Side-chain edits in a nanobody designed against a bacterial chitosanase

Target chitosanase: MKKWVSILMVMLVLLTGCSAHKQGTIKTGKLRATAFALVSSAENSTTDYPKQYAYIEDIGDGRGYTGGIIGFTSRTGDMFDVVRKYVELRPHHNGLVKYLSALKAVKGTDSHQGLGQPFEQAWQKAAHDKEFIAAQNAILNRQYLNVALRYARRDQLGPLGQYIYYDALVVHGPGTTHDKTSFQGIRRSAWRLAKTPAQGGDEGKYLNAFLDARTPIMKREKAHRDLSRLKVQRRLIREKKFNLQLPLRWTMYGDKYHLTEKDVLRLEKQSE

Starting nanobody: EVQLVESGGGLVQAGGSLRLSCVASGIIFRNGRSAWYRQPPGNERDWVATIKRSDTKYADSVKGRFTVSRDNAKNTLYLQMNSLEPEDTATYYCWDRANLIWGQGTLVTVSS

The site comprised target residues 42–46, 51–60 and 253–257, together with K222 and a few neighbours. In the starting model, CDR1 spanned target S45, D255 and E57, CDR2 met K222 and Y253, and CDR3 lay along N44, K51, Q52 and Y55. All structures and binding outcomes were computed, not measured. Residues are numbered sequentially along each chain, without an antibody numbering scheme. Every edit was to the binder, and each mutant was compared with the parent, the best design up to that point.

K52R/L100G was predicted to be deleterious. In CDR2, binder K52 had only grazed target E43, whereas arginine hydrogen-bonded to the backbone of target A42. In CDR3, L100 had rested against target K51, Q52 and Y55, and glycine kept no steady contact. Binder W95 also stopped packing against target E57. The lost packing may have outweighed the new bond, and the parent was kept.

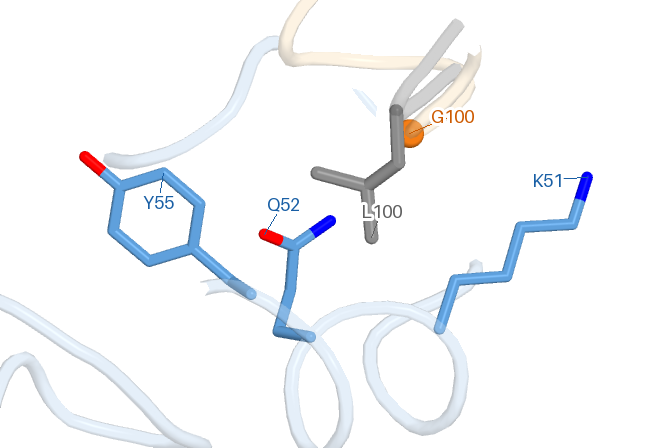
L100G beside target K51, Q52 and Y55, with the old side chain gray, the new one orange and target residues blue. Dashes in these pictures mark polar contacts in a single prediction; a bond that most other predictions lack is treated as absent in the text.

Predicted affinity rose with R30N/R53H, which became the parent. In CDR1, R30 had lain across target S45, D255 and Y257 and bonded to the K256 backbone. Asparagine stayed against D255 and hydrogen-bonded to the S45 backbone, while binder G32 lost its own bond to S45. In CDR2, H53 preserved the packing on target Y253 but not arginine's bond to the A223 backbone. Shorter side chains may have been easier to accommodate, although neither edit was tested alone.

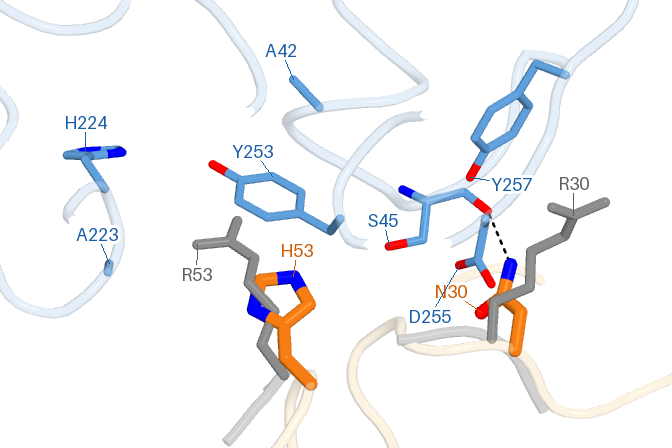
R30N and R53H near target S45, A223, Y253, D255 and Y257.

The CDR1 mutant F29L/N30R/G32S caused a large fall in predicted affinity. Position 29 made no steady contact as either residue. R30 formed a salt bridge with target D255 but gave up the S45 backbone bond, and S32, much like glycine, only brushed target S45. The backbone bond of binder N31 switched from target D255 to S45, suggesting a less favorable seating of the loop.

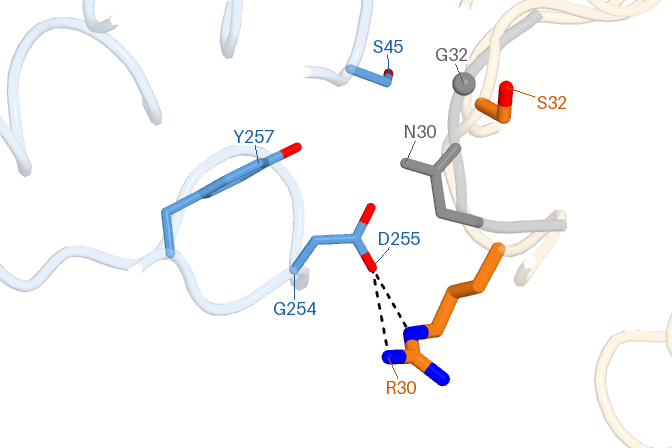
N30R and G32S near target S45, G254, D255 and Y257.

S54G was predicted to be beneficial and was carried forward. Neither residue at this CDR2 position touched the target steadily, and binder Y37 ceased to pack against target E57, so the contacts did not explain the gain. Glycine may have eased the turn of the loop.

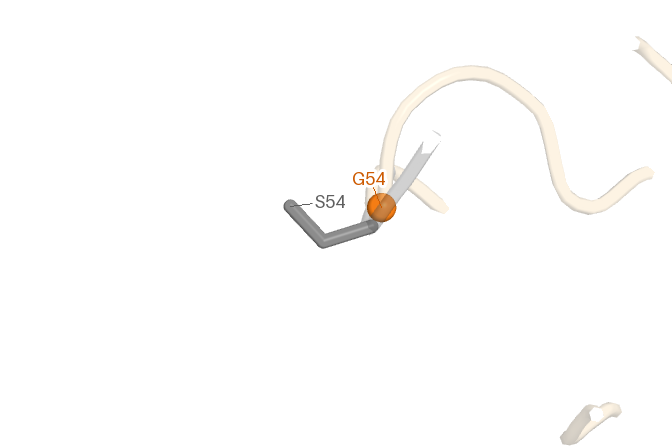
S54G, with no target residue close enough to be drawn.

For G32P/R33M/L100Y, the prediction was strongly deleterious. No reliable binding arrangement emerged, so new contacts could not be assigned. Proline would constrain the CDR1 backbone, methionine could not reproduce the salt bridge from R33 to target E57, and tyrosine added bulk where leucine had met target K51, Q52 and Y55. Any of these could have contributed.

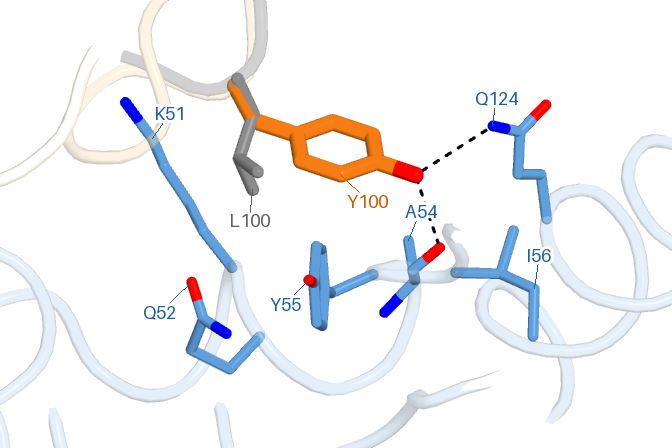
L100Y with target residues including K51, Q52, A54 and Y55.

N30R/N31Y/L100Q lowered predicted affinity. R30 lay against target S45 and D255 without asparagine's hydrogen bond. The side chain of binder N31 had bonded to target D255 and the Y253 backbone, whereas tyrosine rested on G254 and D255 and retained only the main-chain bond to D255. Q100 stayed against target Y55 and bonded to Q52 and the K51 backbone, and binder D55 gained a salt bridge with target K222. These additions apparently did not offset the polar contacts lost from CDR1.

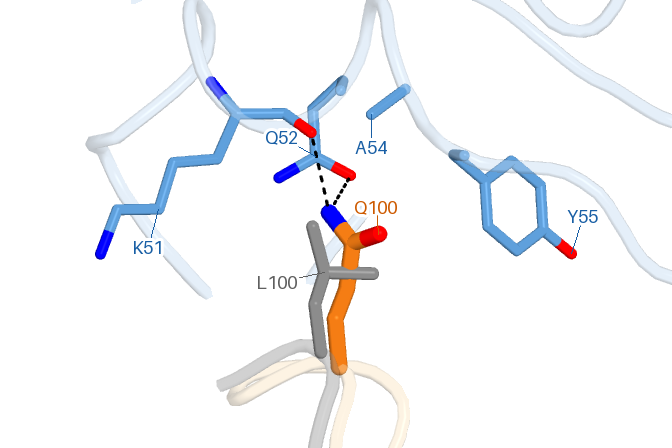
L100Q beside target K51, Q52, A54 and Y55.

D55E, in CDR2, was predicted to be neutral, and the parent was unchanged. Aspartate and glutamate both lay against target K222, whose flexible, positively charged side chain could presumably accommodate either length of acid.

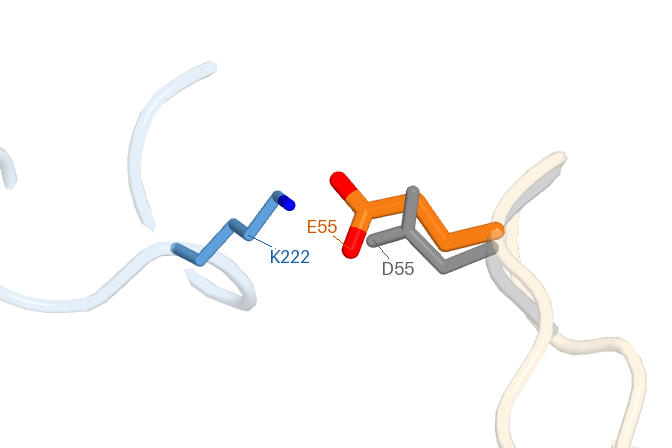
D55E beside target K222.

With G32D, predicted affinity fell sharply. Glycine had made only glancing contact with target S45 and D255, whereas aspartate pressed against S45 and hydrogen-bonded to it. Because this edit stood alone, the cost could be assigned to position 32 despite the added contact. The loop may have needed glycine's small size or backbone freedom.

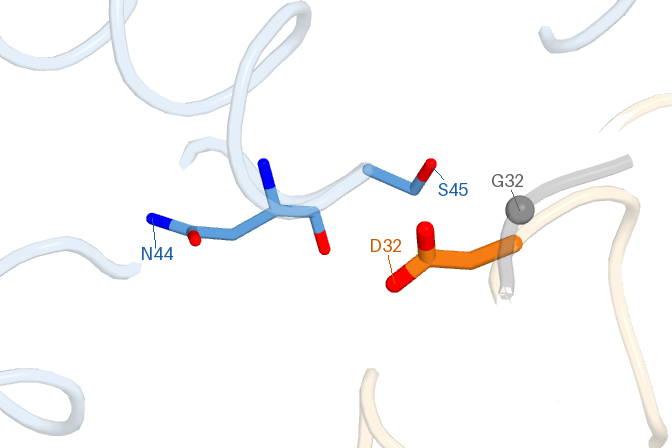
G32D beside target N44 and S45.

W95V left predicted affinity essentially unchanged and was not adopted. The CDR3 tryptophan had covered target Y55 and E57 and hydrogen-bonded to E57, which valine scarcely reached. The ring's contacts thus seemed to contribute little net benefit.

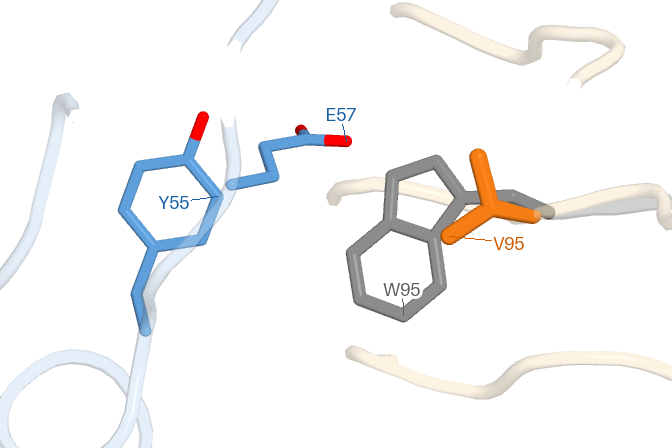
W95V near target Y55 and E57.

G32Q/R33H was predicted to be highly deleterious. Q32 reached target S45 and Y253, bonding to S45 and the S41 backbone. H33 hydrogen-bonded to target E57 but lacked arginine's salt bridge and its packing on I59. In the framework, binder Y37 lost its bond to the target D58 backbone, and binder E44 moved from target H112 to Q117. Such distant changes suggested that the whole nanobody had shifted.

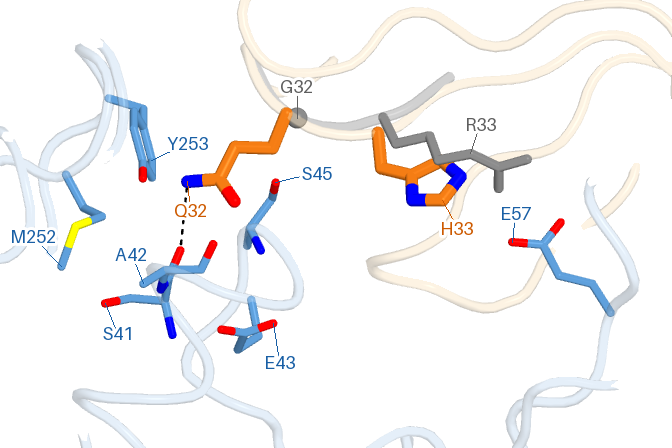
G32Q and R33H near target S41, S45, E57 and Y253.

A steep drop in predicted affinity accompanied G32Y/D55E. Y32 lay along target E43, N44 and S45 and bonded to the E43 backbone, while binder E55 formed a salt bridge with target K222. Since D55E alone had been neutral in this parent, replacing the glycine was the likely cause.

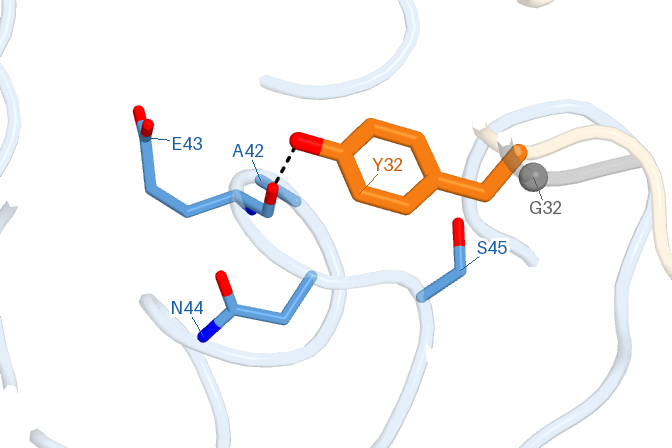
G32Y beside target A42, E43, N44 and S45.

N30S/G32S/R33N also greatly reduced predicted affinity. S30 lost the bond to the target S45 backbone, and S32 made only marginal contact with S45. N33 bonded to the target E43 backbone in place of arginine's contacts with E57 and I59. Binder N31 again traded its backbone bond from target D255 to S45, and binder Y37 released target D58. Several CDR1 anchors were disturbed at once, so no single edit could be blamed.

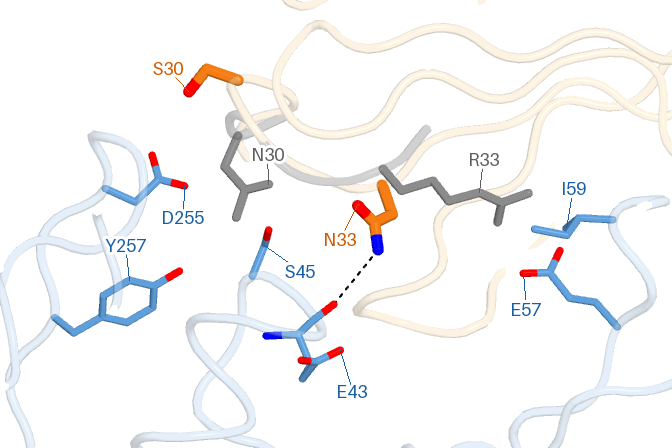
R33N and N30S near target E43, S45, E57, I59 and D255.

Predicted affinity increased with S34N/K57E/R97K, and all three edits entered the parent. Binder positions 34 (CDR1) and 57 (CDR2) had no steady contact before or after. In CDR3, lysine preserved arginine's hydrogen bonds to target N44 and Q52 and its packing on Y55, stopped packing on N44, and added a main-chain bond to Q52. Binder A98 moved from target S45 to T46 and also bonded to Q52, while L100 reached target A54. CDR3 appeared better seated, but the individual contributions remained unresolved.

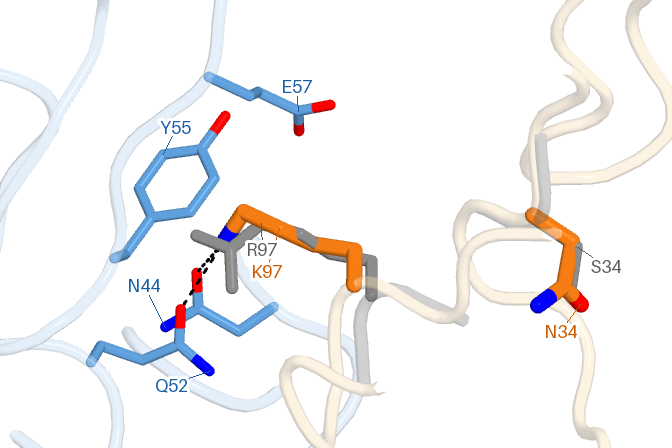
R97K and S34N near target N44, Q52, Y55 and E57.

R33V was deleterious in the prediction. Valine only skimmed target E43 and S45, forfeiting the E57 salt bridge and I59 packing. Binder N30, Y37 and K97 lost hydrogen bonds to target S45, D58 and Q52, respectively, although binder N99 gained one to target K51. This isolated edit suggested that the long, positive arginine both complemented the target's acid and steadied the surrounding interface.

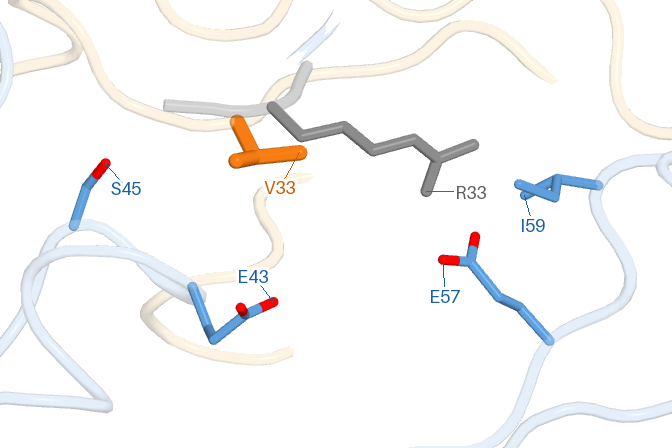
R33V near target E43, S45, E57 and I59.

Under N30R/G32S/K97R, predicted affinity fell. R30 touched target D255 without bonding to S45, and S32 remained at the fringe of S45. R97 kept the side-chain bonds to target N44 and Q52 but not the main-chain bond to Q52. Binder W47, A98 and L100 lost packing on target G60, T46 and Q52, respectively. The interface seemed looser, with no one edit clearly responsible.

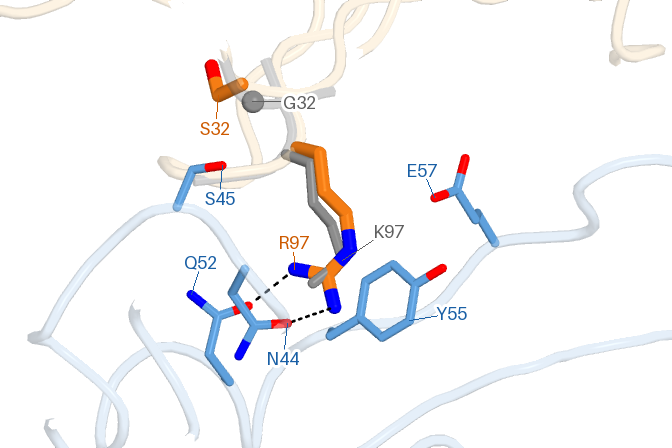
K97R and G32S near target N44, S45, Q52, Y55 and E57.

The best design carried R30N/S34N/R53H/S54G/K57E/R97K. It was predicted to bind far better than the starting nanobody, and its interface was modelled with confidence.

Final nanobody: EVQLVESGGGLVQAGGSLRLSCVASGIIFNNGRNAWYRQPPGNERDWVATIKHGDTEYADSVKGRFTVSRDNAKNTLYLQMNSLEPEDTATYYCWDKANLIWGQGTLVTVSS

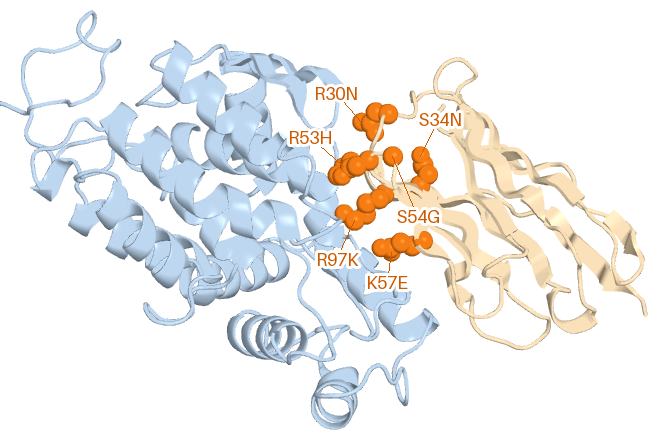
The final complex, with the target pale blue, the binder pale orange and side chains that differ from the start as orange spheres.

Overall, the predictions favored a CDR1 with short amides at 30 and 31 to bond with target S45, Y253 and D255, glycine at 32, and arginine at 33 to pair with target E57 and cover I59. Binder Y37 and W47 supported this contact along target residues 57–60. In CDR3, they favored lysine at 97 for target N44 and Q52, and leucine at 100 against target K51, Q52, A54 and Y55. In CDR2, the favored combination was histidine at 53 on target Y253, glycine at 54 and either acid at 55 beside target K222. Position 95 tolerated valine as well as tryptophan. The preferences at 30, 31, 53, 97 and 100 rested only on combined edits. The predictions argued most clearly against removing R33 or placing a side chain at 32, even one that added hydrogen bonds.